A methionine on one of the target's helices lies in the midst of this site, with a leucine and an isoleucine nearby and acidic loops around the edge. The target is the N-terminal domain of a restriction system Mrr-like protein from a Poribacteria bacterium, and the binder is a helical miniprotein of 90 residues. Every structure and outcome here is computed, a model's judgement of the interface rather than a measurement.

Target: MSITGKKELEKPILEILADGKEWERMALVVELASRLSLTDAELSEGLGGRHAETISKSKLYRYANRAMEDLQVDGFIENPEHGIWRIKT

Starting binder: QELRDAKELAQELKERVSEQEIDPKIRIVILAIEAALKFMERMNELEEEEEEDEEGSPERRRRRRERREKFLSQMKALMKRVKRKLKEAA

This is the structural model for those sequences.
């Protein structure tokens, strides 16, 4: 599966956060990789078709962060501490 | 210390997967865990440098420590799930 934008990550992020627990940002990203069954190439793909030498430069990481921000603005999740995410109730 | 323990477990699981020719999905999860652990190690190093250059507040240090602990706890939980799947595959 190739990640084409932040929008397609919103539903999986909500599914992960549905347990009501606080999730550390990078741990959430790894859980996304697990649930989406990404390949080696998809984990290493960066924005603009570049190779991501670190996970923080990957499409997965970057789009996941943007999706979390959009979900927060839309009122679905909250950021109680820097780098920590939780479902909003 | 906890980061080192997590890295050792991830390496052990990687070796088991290599030996058993296990489901590629399990291998990918382990690779993602290793990449995440490496990233958090680098972030810890950068945060330590900032604390040396500036007087950080005790509250900021506490929040950073709590975040690292949560991250590591969640990585260990994921690795336990992987370990169980490897035992079932053996």
């Amino acid at each position: 599966m190739s990640i084409t934008g932040k929008k397609e990550l919103e539903k999986p992020i909500l599914e992960i956060l549905a347990d009501g627990k606080e999730w550390e940002r990078m741990a959430l990203v790894v859980e996304l990789a697990s649930r989406l069954s990404l390949t080696d190439a998809e984990l290493s793909e960066g924005l603009g078709g570049r190779h991501a030498e670190t996970i923080s430069k990957s499409k997965l990481y970057r789009y996941a962060n943007r999706a979390m921000e959009d979900l927060q603005v839309d009122g679905f999740i909250e950021n109680p501490e820097h780098g920590i995410w939780r479902i909003k109730t | 210390q906890e980061l080192r323990d997590a890295k050792e477990l991830a390496q052990e699981l990687k070796e088991r997967v290599s030996e058993q020719e296990i489901d590629p999905k399990i291998r990918i999860v382990i690779l993602a865990i290793e990449a995440a652990l490496k990233f958090m190690e680098r972030m810890n190093e950068l945060e330590e440098e900032e604390e040396e250059d500036e007087e950080g507040s005790p509250e900021r240090r506490r929040r950073r420590r709590e975040r690292r602990e949560k991250f590591l706890s969640q990585m260990k939980a994921l690795m336990k799930r992987v370990k169980r799947k490897l035992k079932e595959a053996a």

The binder meets that methionine, Met26, and its surroundings with its second and third helices. Each design is compared with the reference, the best design so far, which at first is the starting binder.

Problem: What do Lys25→Gly and Met40→Leu do to the binder's second helix?

Solution: They bring a large predicted loss, and no reliable pose emerges. Lys25 only grazes the target's Ser37, and Met40 its Glu24 and Met26, so lost contacts explain little. Glycine may loosen the helix, but the mutations cannot be judged separately.

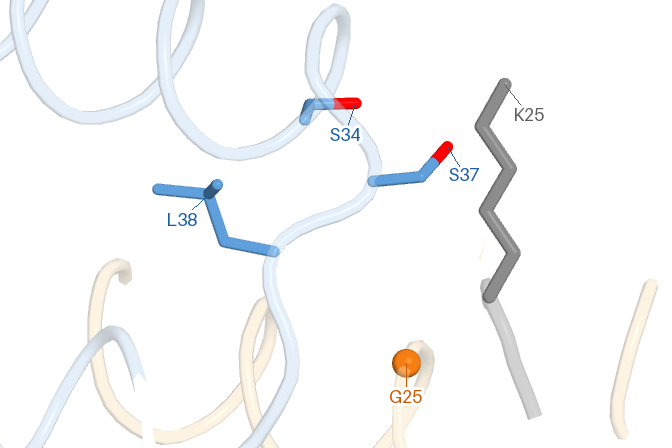
Lys25→Gly near the target's Ser34, Ser37 and Leu38, with the old side chain gray, the new one orange and target residues blue. Throughout, dashed lines are the polar contacts of just the one model drawn; the text counts only contacts that most of the models share.

Problem: Further along that helix, how does Ile28→Glu fare?

Solution: This design is far less likely to bind, by the model. Ile28 rests against the target's Thr39 and Asp40. Glutamate keeps Thr39 and hydrogen-bonds to the Asp40 backbone, but the binder's Ala32 loses the target's Leu43. The new bond probably cannot pay for replacing a hydrophobic group with a negative charge beside an aspartate.

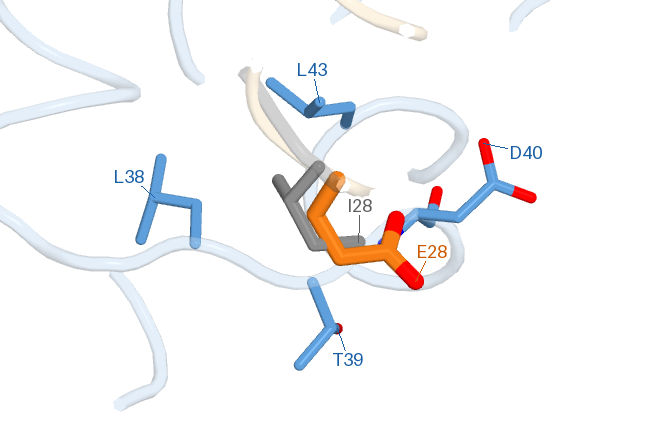
Ile28→Glu with the target's Leu38, Thr39, Asp40 and Leu43.

Problem: Suppose Ala32→Phe in the second helix is paired with Arg67→Lys in the third?

Solution: Predicted binding falls steeply, and the model cannot place the binder confidently. In the reference, Ala32 touches the target's Leu43, while Arg67 forms a salt bridge with the target's Glu24 and lies against Gly83 and Ile84. A ring may crowd the first site, or lysine may fit the second poorly.

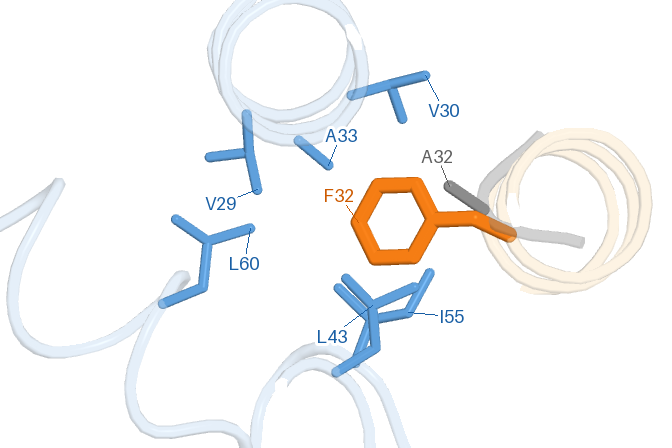
Ala32→Phe among the target's Val30, Ala33, Leu43 and Ile55.

Problem: What follows from Arg67→Tyr?

Solution: A large predicted loss follows, with no dependable pose. Tyrosine offers a flat surface for the target's Gly83 and Ile84, but has no charge to pair with Glu24. Even arginine's unfavorable closeness to the target's Arg25 seems a price worth paying.

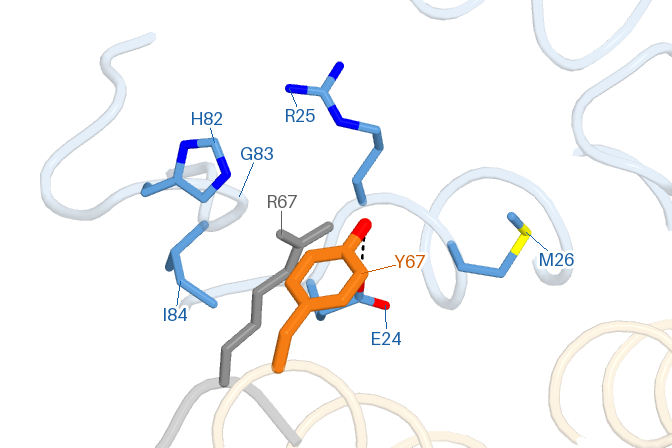
Arg67→Tyr beside the target's Glu24, Arg25, Gly83 and Ile84.

Problem: And Arg67→Lys on its own?

Solution: By the model, this too is much less likely to bind, and its pose is uncertain. Positive charge alone is apparently insufficient. Arginine's long reach and flat guanidinium group probably let it pair with the target's Glu24 while lying against the Gly83–Ile84 loop. Lysine could thus account for the earlier paired loss, leaving Phe32's effect unknown.

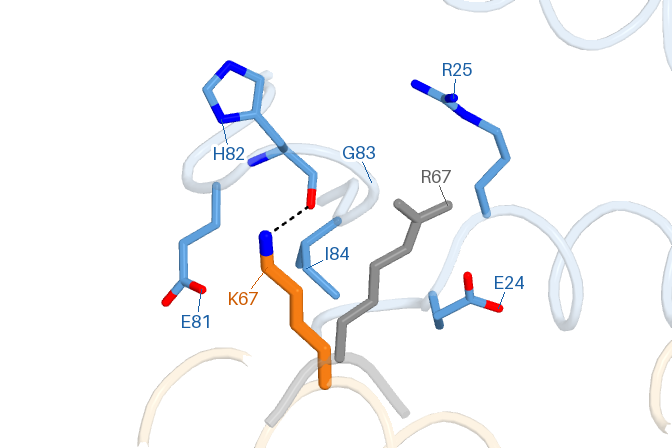
Arg67→Lys beside the target's Glu24, Arg25, Gly83 and Ile84.

Problem: How does the second helix take Ile28→Trp with Ala35→Pro?

Solution: The predicted loss is large. Tryptophan reaches the target's Ala33, Asp40 and Leu43, but proline holds no steady contact where Ala35 met the target's Ile55. The binder's Ala32 also loses Leu43, and its Phe39 loses Ile55, despite small gains elsewhere. Proline lacks the backbone NH that a helix needs and is a plausible culprit, though tryptophan's bulk may contribute.

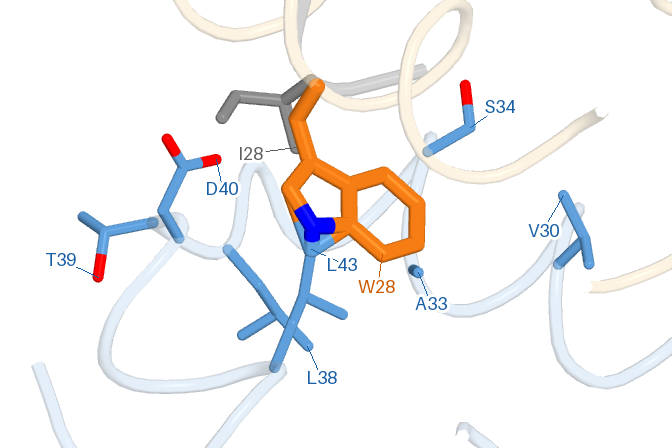
Ile28→Trp near the target's Ala33, Thr39, Asp40 and Leu43.

Problem: What about Ile28→Phe together with Met75→Leu?

Solution: The model rates binding far less likely and settles on no convincing pose. Ile28 ordinarily meets the target's Thr39 and Asp40, and Met75, in the third helix, covers its Ala27 and Val30. Both replacements are hydrophobic, so shape may be the difficulty at either position.

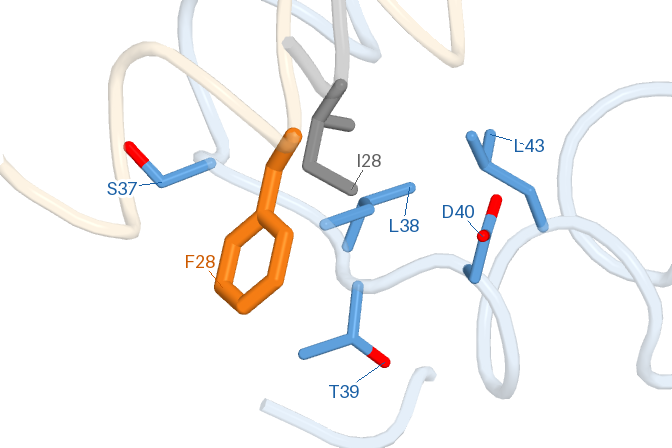
Ile28→Phe with the target's Leu38, Thr39, Asp40 and Leu43.

Problem: What happens with Ala36→Leu?

Solution: Here is another large predicted loss, without a trustworthy pose. Ala36 sits against the target's Met26. The likely reading is that a methyl group already fills the space, and leucine holds the helix away.

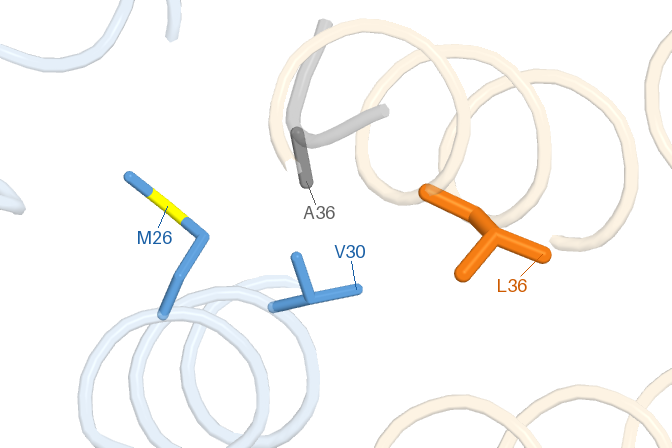
Ala36→Leu, laid onto the reference pose, beside the target's Met26 and Val30.

Problem: Where do Ile33→Val and Phe39→Ala lead?

Solution: They give a predicted gain, and this design becomes the reference. The binder's residue 33 only brushes the target's Val30, before and after. Phe39 lay against the target's Met26, Ile55 and Ser56, whereas alanine touches Met26 and Thr54. The binder's Ala36 loses Met26, but Ala32 gains Val30, and Ala35 gains Thr54 and a backbone-to-backbone hydrogen bond with Ile55. Removing the ring may let the helix settle against this loop, although neither mutation is tested alone.

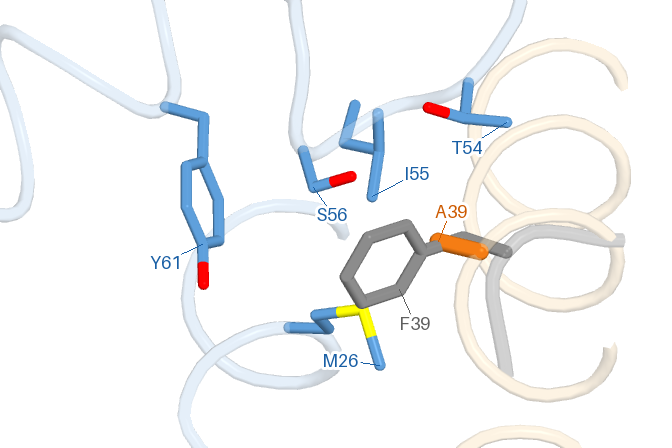
Phe39→Ala with the target's Met26, Thr54, Ile55 and Ser56.

Problem: With those mutations in place, what does Val29→Thr do?

Solution: The design is more likely to bind, by the model, and is carried forward as the reference. Both side chains rest on the target's Ser34. Threonine keeps valine's shape while adding a hydroxyl, which may suit this polar neighbor, though no new hydrogen bond appears. The binder's Ile28 gains the target's Ala33 and Leu43, and its Lys38 gains Thr54, while its Arg63 leaves Glu81.

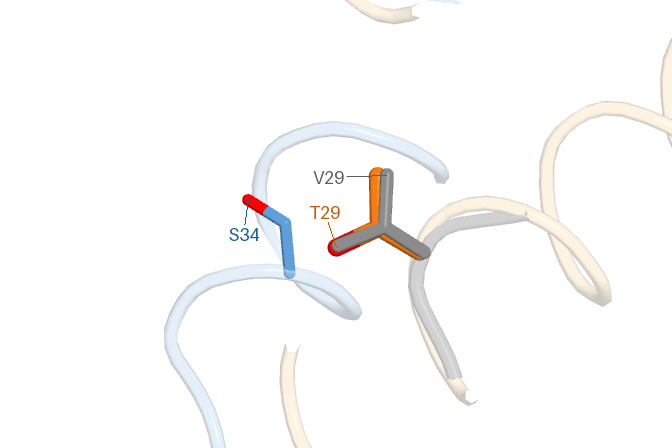
Val29→Thr beside the target's Ser34.

Problem: How do Met40→His and Arg42→Glu compare with this reference?

Solution: The pair yields a predicted loss. Met40 now lies against the target's Met26, which histidine hardly reaches. Arg42 forms a salt bridge with the target's Glu53 and rests on Thr54, whereas glutamate only skims Thr54. The binder's Arg67 also loses its bridge to Glu24, and its Ile28 loses Ala33. Either mutation could be responsible.

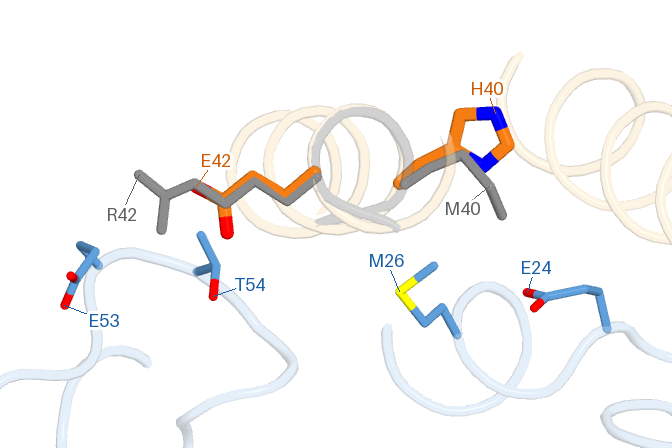
Arg42→Glu and Met40→His with the target's Glu24, Met26, Glu53 and Thr54.

Problem: What if Met40→His is combined with Arg27→Ala instead?

Solution: Binding becomes far less likely in the model, which offers no firm pose. Alanine cannot keep Arg27's salt bridge with the target's Asp40, and histidine is a more polar partner for its Met26. The steeper drop hints that Arg27 matters, without isolating it.

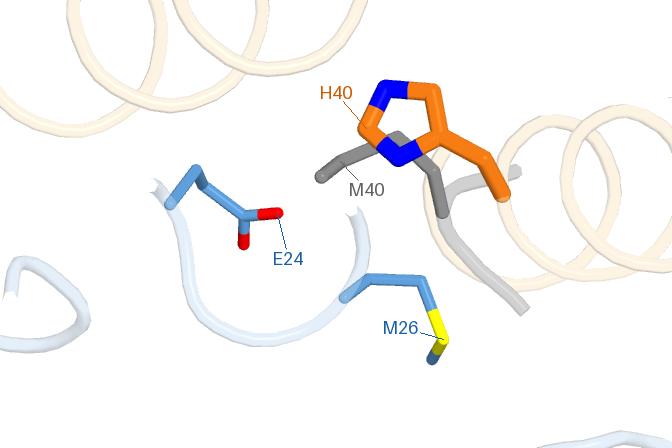
Met40→His near the target's Glu24 and Met26.

Problem: Returning to the binder's position 39, what comes of Ala39→Ser?

Solution: The prediction is essentially unchanged, so the reference stays. Serine keeps the target's Met26, gives up Thr54, and hydrogen-bonds to the backbone of Ile55 and Ser56 and to the Ser56 side chain. These bonds may merely repay the cost of taking a hydroxyl out of water.

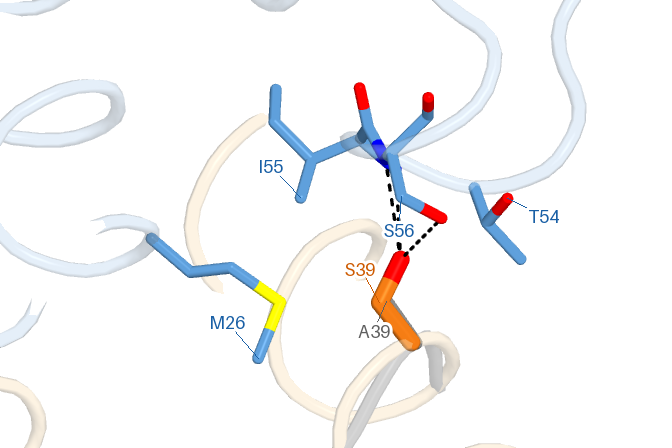
Ala39→Ser with the target's Met26, Thr54, Ile55 and Ser56.

Problem: How does Ala32→Val fare?

Solution: It produces a large predicted loss. Valine keeps the target's Val30 and Leu43 and adds Ala33. Yet the binder's Ile28 loses Ala33 and Asp40, and its Ala35 loses the backbone bond to Ile55. The added bulk seems to wedge the helix outward, so that one residue gains contact at its neighbors' expense.

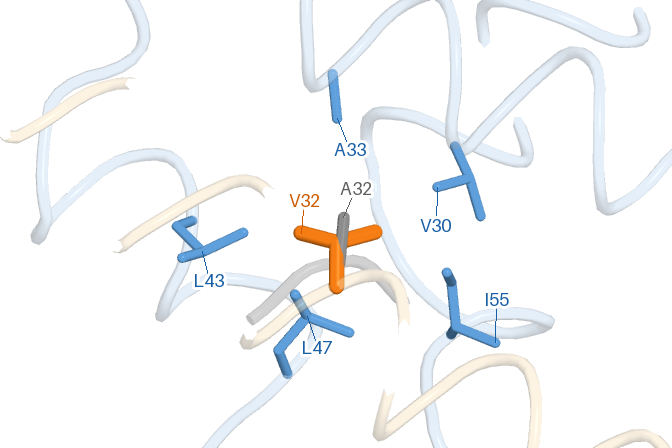
Ala32→Val among the target's Val30, Ala33, Leu43 and Ile55.

Problem: What results from Lys25→Tyr with Arg42→Glu?

Solution: The model finds this design much less likely to bind. Lys25 only skirts the target's Ser34 to Ser37, while tyrosine leans on Ser34 and hydrogen-bonds to it. Glu42 again lacks the bridge to the target's Glu53 and scarcely meets Thr54. The binder's Ile28 loses Ala33 and Asp40, and its Ala39 loses Thr54. The helix appears to shift, and either mutation might move it.

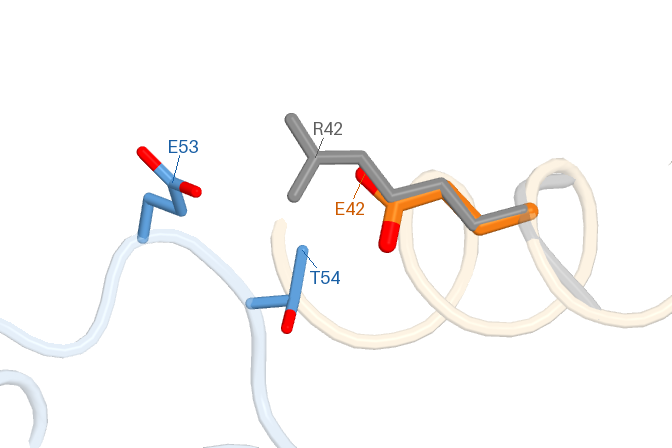
Arg42→Glu beside the target's Glu53 and Thr54.

Problem: And Lys38→Glu with Arg42→Lys?

Solution: There is no appreciable predicted change, and the reference is kept. Both new side chains still rest on the target's Thr54. Lys42 makes no bridge to the target's Glu53, but also avoids arginine's closeness to the positive Lys57. That bridge therefore looks dispensable in this pairing, and contact with Thr54 may matter more.

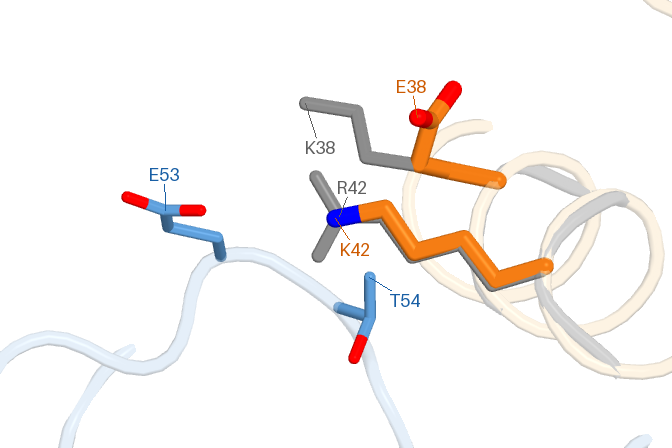
Arg42→Lys and Lys38→Glu with the target's Glu53 and Thr54.

Problem: What do Leu31→Ala and Val33→Ala do?

Solution: They cause a large predicted loss. Leu31 has only glancing contact with the target's Asp40 and Leu43, as does Val33 with its Val30, so direct contacts explain little. The binder's Ile28 does lose the target's Ala33 and Leu43. Perhaps the trimmed side chains support the binder's own fold or brace its interface residues.

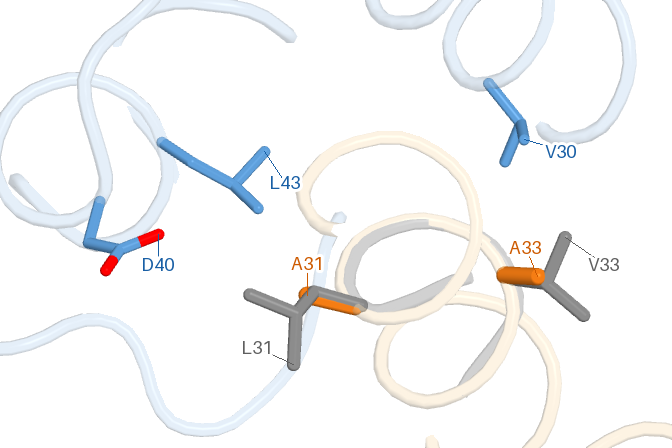
Leu31→Ala and Val33→Ala near the target's Val30, Asp40 and Leu43.

The best design overall carries Val29→Thr, Ile33→Val and Phe39→Ala. It shows a large predicted gain over the starting binder, and its interface is modelled with confidence.

Final binder: QELRDAKELAQELKERVSEQEIDPKIRITILAVEAALKAMERMNELEEEEEEDEEGSPERRRRRRERREKFLSQMKALMKRVKRKLKEAA

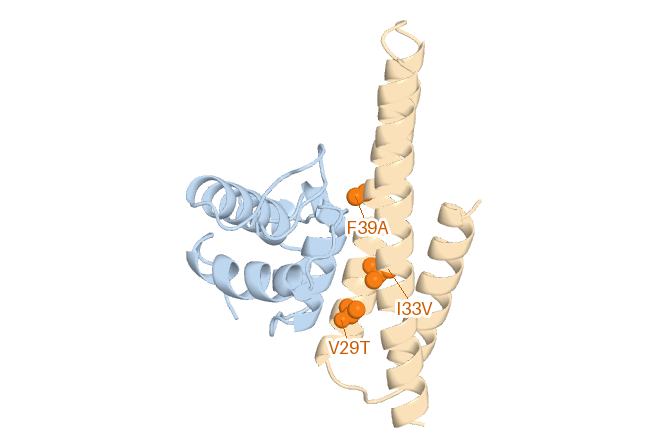
The final complex, with the target pale blue, the binder pale orange and side chains that differ from the start as orange spheres.

What, then, does this target want? The predictions favor a second helix that lies close, with small side chains facing the target's Met26, Val30, Leu43, Thr54 and Ile55. That means alanine at binder positions 32, 35 and 36, and alanine or serine at 39. They also favor isoleucine at 28 against the target's Ala33 to Leu43 stretch, and threonine at 29 beside Ser34. In the third helix, the model prefers arginine at 67, between the target's Glu24 and Gly83–Ile84 loop, to lysine or tyrosine.

The binder's Lys70, Phe71, Gln74 and Arg81 also carry the modelled interface, pairing with the target's Glu22 and Glu31 and covering the region from Trp23 to Ala27, but are never varied. The case for keeping the binder's Lys25, Arg27, Leu31, Val33, Met40 and Met75 rests on paired mutations only. The predictions argue against extra bulk at 32 or 36 and an acid at 28, and less certainly against an acid at 42, an aromatic ring at 28 or proline at 35.